# Editing a minibinder against a Prevotellaceae DUF1642 protein

The target is a DUF1642 domain-containing protein from Prevotellaceae: MDRNQAKEFYPFLQAFAEGKIIETRRKPTADNNGVTKDGWFEFNDWTEMKELEYWVNVDYRIKPGAKYRPFKDAEECWQEMLKHQPFGWVKFKDTESGYYMITIIAINVVGLNDTPFSYERVFDDYSFADGTPFGIKVE

The starting design is a 75-residue minibinder: MSEELEKKLEKLYELAKEFAKLIDEIEDPDDLSDEAIEAFKKITEAFKELNKDNNFNVIVYIRKGEVEIVLKEKR

Modelled complex:
Amino acid sequence: MDRNQAKEFYPFLQAFAEGKIIETRRKPTADNNGVTKDGWFEFNDWTEMKELEYWVNVDYRIKPGAKYRPFKDAEECWQEMLKHQPFGWVKFKDTESGYYMITIIAINVVGLNDTPFSYERVFDDYSFADGTPFGIKVE
Amino acid sequence: MSEELEKKLEKLYELAKEFAKLIDEIEDPDDLSDEAIEAFKKITEAFKELNKDNNFNVIVYIRKGEVEIVLKEKR
């Protein structure tokens, strides 16, 4: 491992020592080009490297955490809403458009403008107006 | 507060109590009865009247058969 390789690898070594999961996959330019005898290979499939090793033909990543889940009920939703500005608004996920006012929060129902939704549907399609997911952080 | 605002809040509260009864046994909004959907629409109409000229957000909070109407100043 030369100095440039060490600079690129150091963040993964640090994350691993901190208890994070490191995933690897073979690079598309690796030998055999990832093709099996059956004519397919999962180049994009990330797998956990439980004992971290440096391999030259491998991409590394810190496993993306499941950062958020839908609210289970109105209490979780209410407590999280208090942390976000502007209060009581959601928008289309990953946009600056489609702003909807939260009208009702109940055990299995959240009202956006004049339409009832499940917490799961709002989690999937909307975010708080500040861009934060409409859900609970799971870490 | 004004008598008019107080009457609108009382109306919203009564509509929310009706809705709360209709959803008490529902696990999925897709299973809402026509009656529950109609009650929901009445709540949103009352909600629009409250929010059109007032300096606060109004949210109907329903938990385990209890209704709370929460007023939060607009920011």
């Amino acid at each position: 491992m030369d100095r440039n390789q060490a600079k690129e690898f150091y963040p993964f070594l640090q994350a691993f020592a901190e208890g994070k999961i490191i995933e690897t996959r073979r690079k598309p330019t690796a030998d055999n080009n990832g093709v099996t005898k059956d004519g397919w290979f999962e180049f994009n499939d990330w797998t956990e490297m439980k004992e971290l090793e440096y391999w030259v033909n491998v991409d590394y990543r810190i496993k993306p955490g499941a950062k958020y889940r839908p609210f289970k009920d109105a209490e979780e939703c209410w407590q999280e809403m208090l942390k976000h500005q502007p209060f009581g608004w959601v928008k289309f996920k990953d946009t600056e458009s489609g702003y909807y006012m939260i009208t009702i929060i109940a055990i299995n129902v959240v009202g956006l403008n004049d339409t009832p939704f499940s917490y799961e549907r709002v989690f999937d399609d909307y975010s708080f107006a500040d861009g934060t997911p409409f859900g609970i952080k799971v870490e | 507060m004004s008598e008019e605002l107080e009457k609108k809040l009382e109306k919203l509260y009564e509509l929310a109590k009706e809705f709360a009864k209709l959803i008490d046994e529902i696990e999925d909004p897709d299973d809402l009865s026509d009656e529950a959907i109609e009650a929901f629409k009445k709540i949103t109409e009352a909600f629009k009247e409250l929010n059109k000229d007032n300096n606060f957000n109004v949210i109907v909070y329903i938990r385990k058969g209890e209704v709370e109407i929460v007023l939060k100043e607009k920011r």

The site centers on target residues M101 to S118, a stretch of strands and loops, with W78 and F87 alongside. The binder's first strand pairs with the target backbone at T103 and I105, while its second helix lies against I104.

All structures and outcomes here come from computation, not experiment. Each variant edits the baseline, the best design so far.

## The hydrophobic contacts

Is it true that F40H/I59L is predicted to bind more poorly than the baseline?

Result: No, predicted binding is comparable, and the baseline stays. On helix 2, histidine keeps F40's contacts from target I104 to P116 and adds hydrogen bonds to T103 and the D114 backbone. On strand 1, L59 trades target F87 for W78 and its hydrophobic neighbors. The extra contacts bring no net gain.

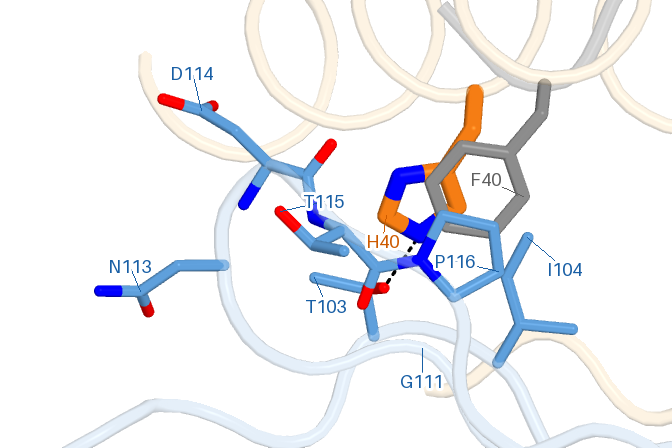
F40H near target T103, I104 and D114, with the old side chain gray, the new one orange and target residues blue. Here and below, any dashes link polar atoms that lie close in one sampled model; the text goes by what most predictions agree on, which may be fewer bonds.

Does F19K/L32S/Y61V hurt or help predicted binding?

Result: It helps, and becomes the baseline. Position 19 on helix 1 lets go of target I104, and loop position 32 releases P116. On strand 1, valine only grazes target A74 and I105, giving up tyrosine's W78 contact and E75 hydrogen bond. Binder D24 and I26 now meet target I107 and V109, so shedding bulk may let the binder settle differently.

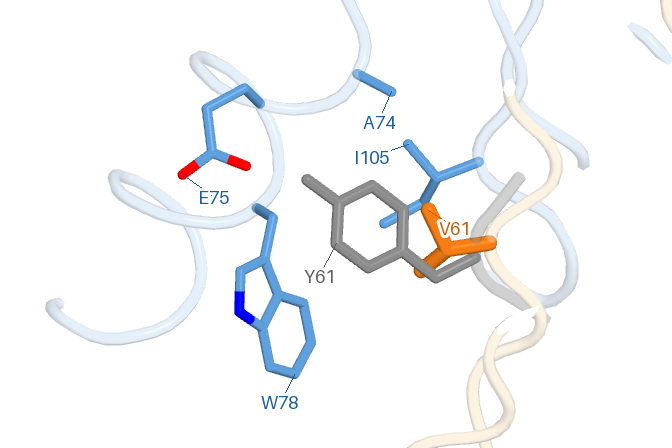
Y61V beside target A74, E75, W78 and I105.

Up, down or flat: where does F40Y/V58A/I62G send predicted binding?

Result: Far down. No reliable pose emerges, so there are no new contacts to read. Tyrosine adds a hydroxyl to helix 2's closely packed ring, while the other edits trim strand 1, where I62 pairs with target I105. Any of these could be responsible.

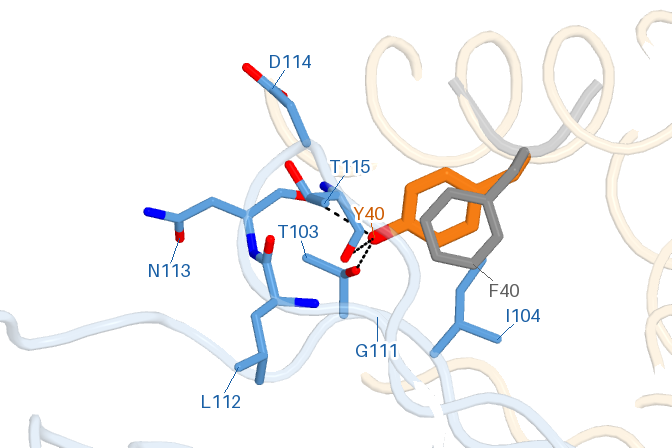
F40Y with target T103, I104, G111 and D114.

## The strands and helix 2

How is predicted binding affected by V70H/K72L?

Result: It isn't, really, and neither edit is kept. These strand 2 positions still touch target W78 and F87 respectively, suggesting that both aromatic rings accept varied partners. Binder N57 loses its hydrogen bond to the F87 backbone.

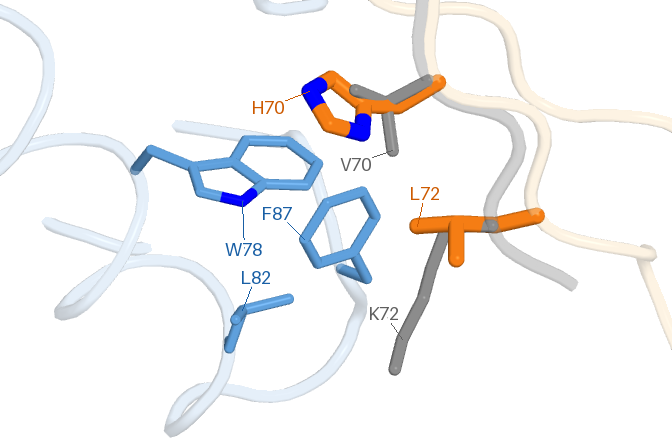
V70H and K72L near target W78, L82 and F87.

Where does F47N/N57Q stand against the baseline in predicted binding?

Result: Ahead, and both edits carry forward. On helix 2, N47 replaces packing against target M101 and T103 with a hydrogen bond to the T103 backbone. On strand 1, the longer Q57 bonds to the backbone of target G88 as well as F87. Amides suit exposed backbone, although neither edit can claim the gain alone.

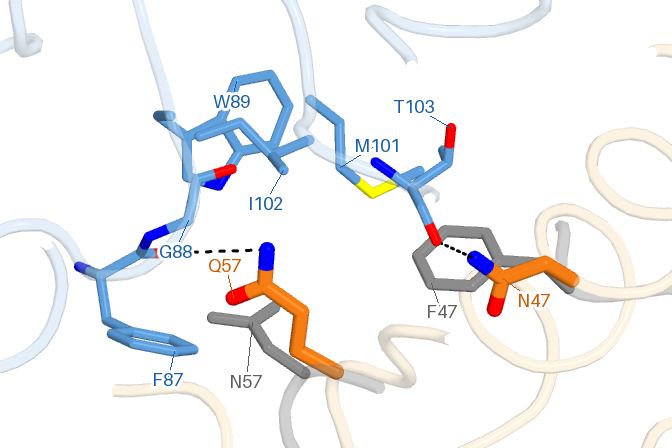
F47N and N57Q with target F87, G88, M101 and T103.

Does F40R/K48R weaken the predicted interaction?

Result: Yes, sharply, so the baseline stays. Both edits sit on helix 2. R48 gains a salt bridge to target D114, but R40 retains only P116, losing I104, G111 and T115. A flexible, charged chain probably covers this surface poorly compared with a flat ring.

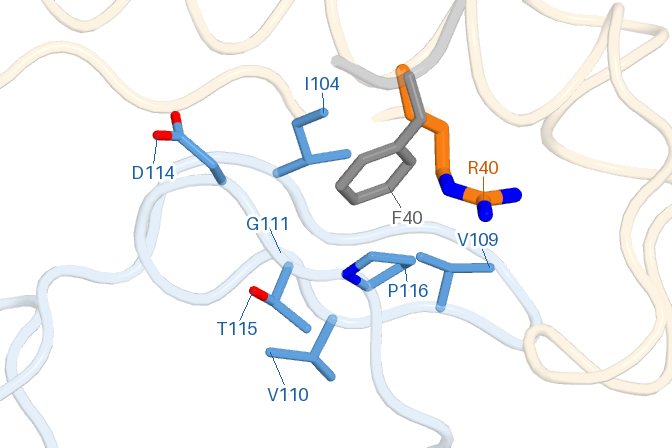
F40R among target I104, G111, T115 and P116.

Is Q57I/R63H expected to bind worse than the baseline?

Result: No, the prediction is about even, and the baseline holds. On strand 1, I57 swaps hydrogen bonds for packing against target W89 and M101. H63 exchanges a salt bridge to target E75 for contact with A74 and I107. Nonpolar contact seems able to stand in for these polar links.

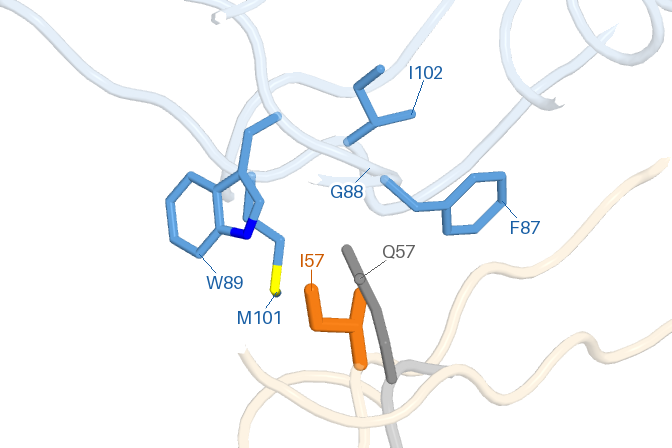
Q57I near target F87, G88, W89 and M101.

## The loop after helix 1

Does D24E/I26V/E45K help or hurt in the prediction?

Result: It hurts, and is dropped. E24 on helix 1 still meets target I107. In the loop, V26 keeps target V109 and adds a backbone hydrogen bond to N108. Position 45 on helix 2 has no lasting contact either way. These contacts don't explain the decline.

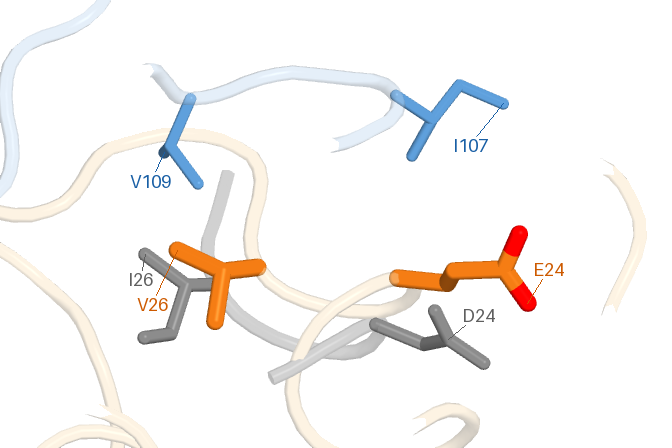
D24E and I26V beside target I107 and V109.

Does P29Q/K64R move predicted binding up, down or nowhere?

Result: Nowhere much, so the baseline stands. Q29 loses target V109 but keeps P116 and F117, adds T115, and bonds to the P116 backbone, as a residue with a free backbone NH can. In a later loop, R64 only brushes target I107, as lysine did.

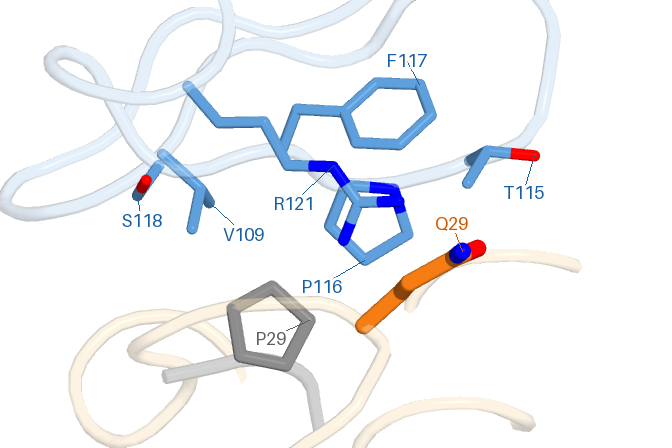
P29Q with target V109, T115, P116 and F117.

## Helix 2 and its neighbors

What does N47A/V70H do to predicted binding?

Result: It improves it, giving a new baseline. A47 abandons the hydrogen bond to target T103, while H70 keeps touching W78, now joined by binder I59. V70H brought no gain alongside K72L, which hints at a role for the small alanine, but the backgrounds differ. That hydrogen bond, at least, looks dispensable.

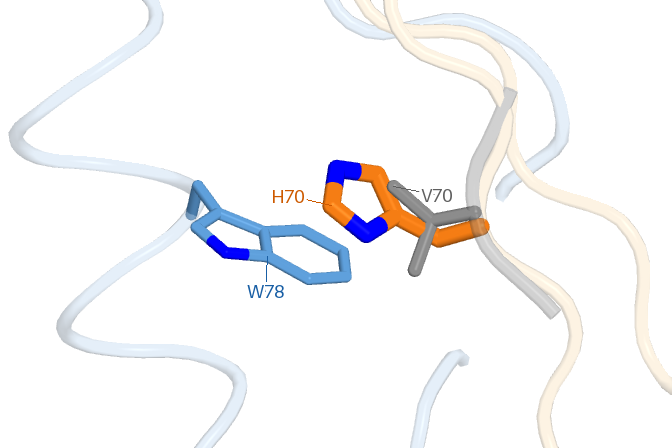
V70H against target W78.

Where does F40Y/K41R/K72R place in predicted binding?

Result: Behind the baseline, which stays. Y40 keeps phenylalanine's partners, R72 keeps target F87, and neighboring helix 2 residue R41 drifts from a faint D114 contact. Binder T44 loses target I104 and D114, so the helix may sit less snugly, despite a new salt bridge from binder K48 to D114.

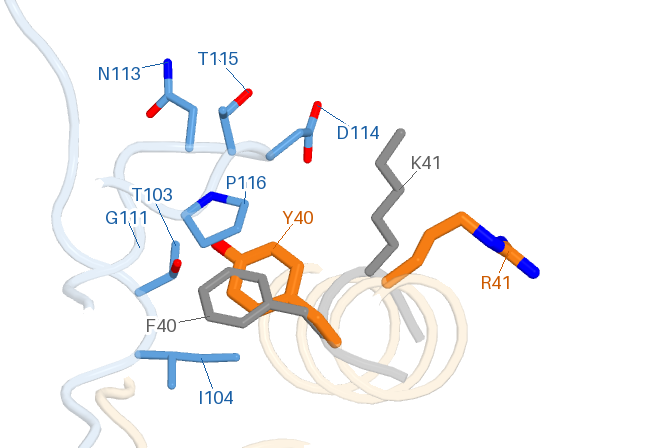
F40Y and K41R near target I104, D114 and P116.

Is I26G/F40W/V61A predicted to weaken the interaction?

Result: Yes, greatly, and it is discarded. G26 loses its hold on target V109, while A61 still touches I105. The larger W40 reaches target V109 and V110 but leaves D114. A loosened loop or an oversized ring could each contribute.

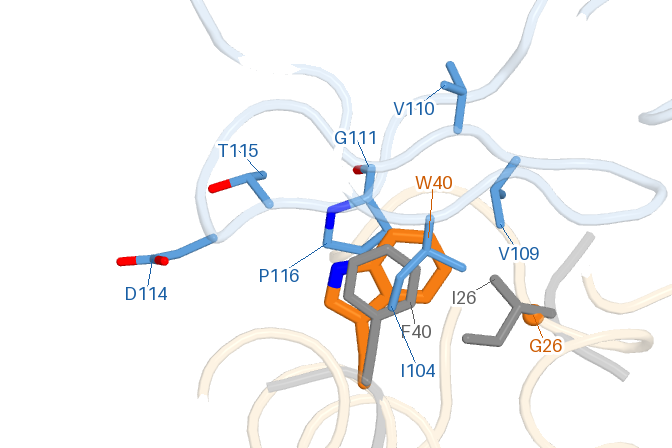
I26G and F40W with target I104, V109, V110 and D114.

## The rim of the site

Is it true that N51E/R63T binds more poorly in the prediction?

Result: No, it is predicted to bind more strongly and becomes the baseline. On helix 2, E51 packs against target M101, where asparagine had no steady partner. T63 drops the salt bridge to target E75 and rests on A106 and I107. Threonine's branched shape suits a strand, which may help, though H63 reached I107 too without a gain.

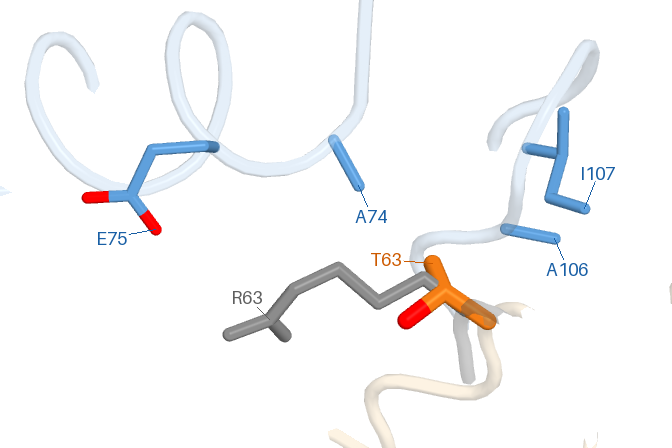
R63T near target A74, E75, A106 and I107.

Does I26P/P29L hurt or help modelled binding?

Result: It hurts badly and is set aside. The loop loses its packing on target V109, P116 and F117, merely skimming N108 and S118. Binder F40 also loses target D114 and T115. Relocating a proline probably reshapes the loop.

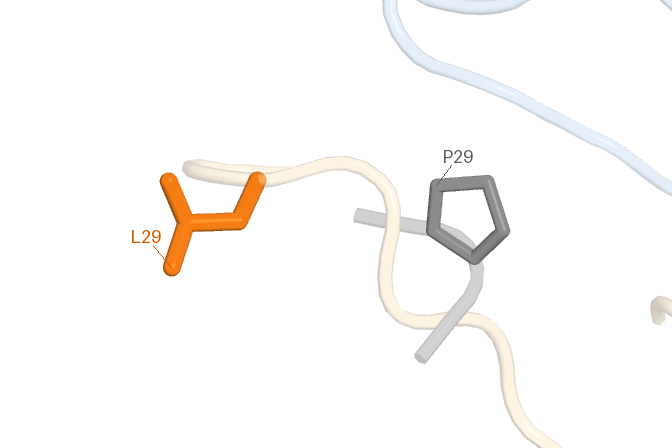
P29L, with the old binder laid onto the new pose and no target residue close enough to draw.

Up, down or flat for predicted binding with I23L/V58A?

Result: Steeply down, leaving the baseline in place. Position 23 on helix 1 and position 58 on strand 1 hardly contact the target before or after. Yet binder Q57 loses its hydrogen bond to target F87, and T63 leaves A106. The edited residues may support the binder's own fold, and both variants carrying V58A fare very poorly.

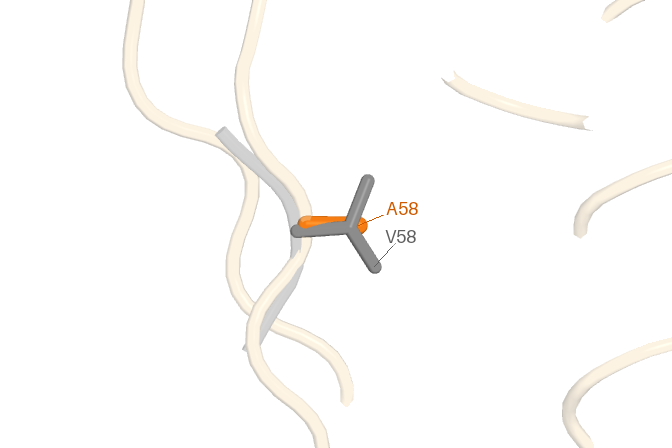
V58A, with no target residue near enough to show.

How does predicted binding respond to E51P/K64F?

Result: Very negatively, so neither edit survives. P51 loses target M101, and F64 loses lysine's slight contact with I107. The pose shifts, pulling binder F40 off target D114 and T115. Proline lacks the backbone NH that helices rely on, so it may distort helix 2.

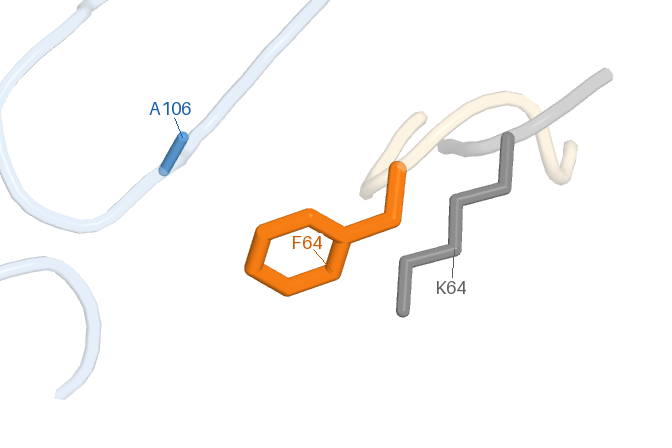
K64F near target A106, with the old binder laid onto the new pose.

## The strand pairing and the ring at 40

Where does I59Y/I62G fall relative to the baseline in predicted binding?

Result: Far behind, and it is not kept. Y59 adds target M81, G88 and I102 to isoleucine's partners, and G62 still pairs with I105. Elsewhere, binder P29, F40 and Q57 each lose an interaction. Tyrosine may crowd the site, or glycine may destabilize the strand, which would fit the earlier I62G variant too.

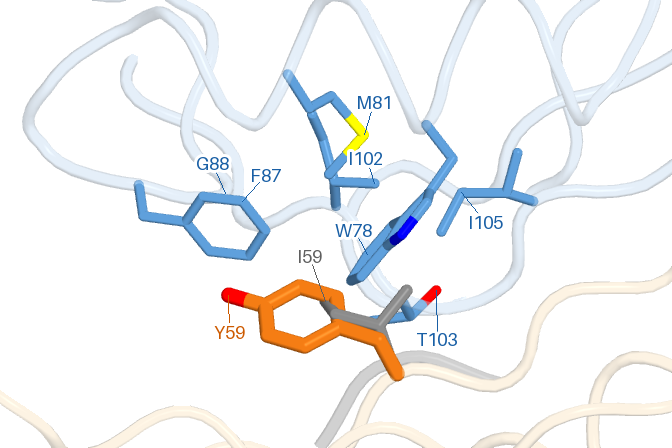
I59Y among target W78, M81, F87 and I105.

Does I23Y/F40W/R75Q weaken modelled binding?

Result: Yes, and the baseline stays. Y23 and the terminal Q75 remain marginal to target A106 and Q85 respectively. W40 again gains target V109 and V110, this time losing both D114 and T115. Both tryptophan variants suggest that a bigger ring fits less well, though neither isolates it.

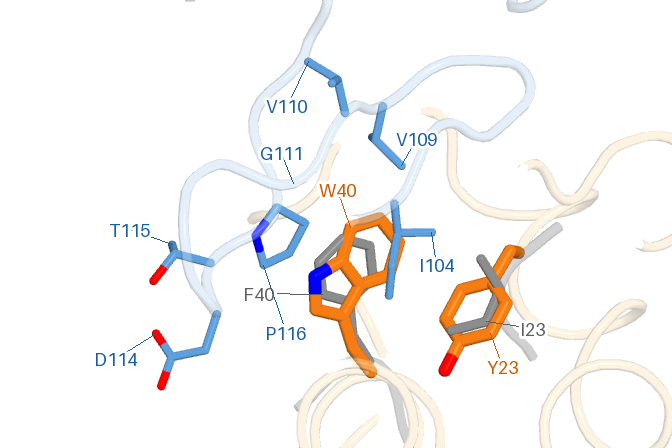
I23Y and F40W with target V109, V110, D114 and T115.

## What this target wants

The best design carries F19K/L32S/F47A/N51E/N57Q/Y61V/R63T/V70H and is predicted to bind far better than the start, with a confidently modelled interface: MSEELEKKLEKLYELAKEKAKLIDEIEDPDDSSDEAIEAFKKITEAAKELEKDNNFQVIVVITKGEVEIHLKEKR

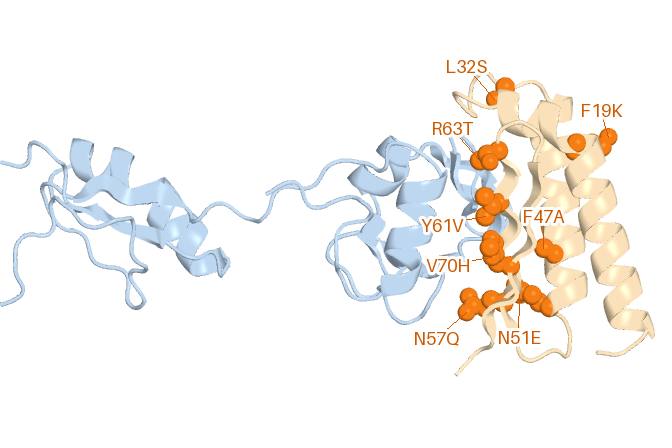
The final complex, with the target pale blue, the binder pale orange and side chains that differ from the start as orange spheres.

The predictions favor an intact strand 1, with the backbones of binder V60 and I62 pairing with target T103 and I105. Along it, they favor a medium aliphatic residue at 59 for target W78, F87 and I105, and compact branched residues at 61 and 63.

On helix 2, they favor a modest ring at 40, phenylalanine or perhaps histidine, covering target I104, G111 and D114 to P116. Binder I43 and T44 pack alongside, with small A47 behind and E51 reaching target M101. Binder D24, I26 and P29 hold the edge at target I107, V109 and P116. Positions 57, 70 and 72 appear to accept both polar and nonpolar side chains.

The predictions argue against arginine or larger rings at 40, trimming V58 or I62, replacing I26, and proline at 51. Since edits always come in groups, these warnings are inferences. Overall, snug packing and a well-supported backbone appear to matter more here than extra salt bridges or hydrogen bonds.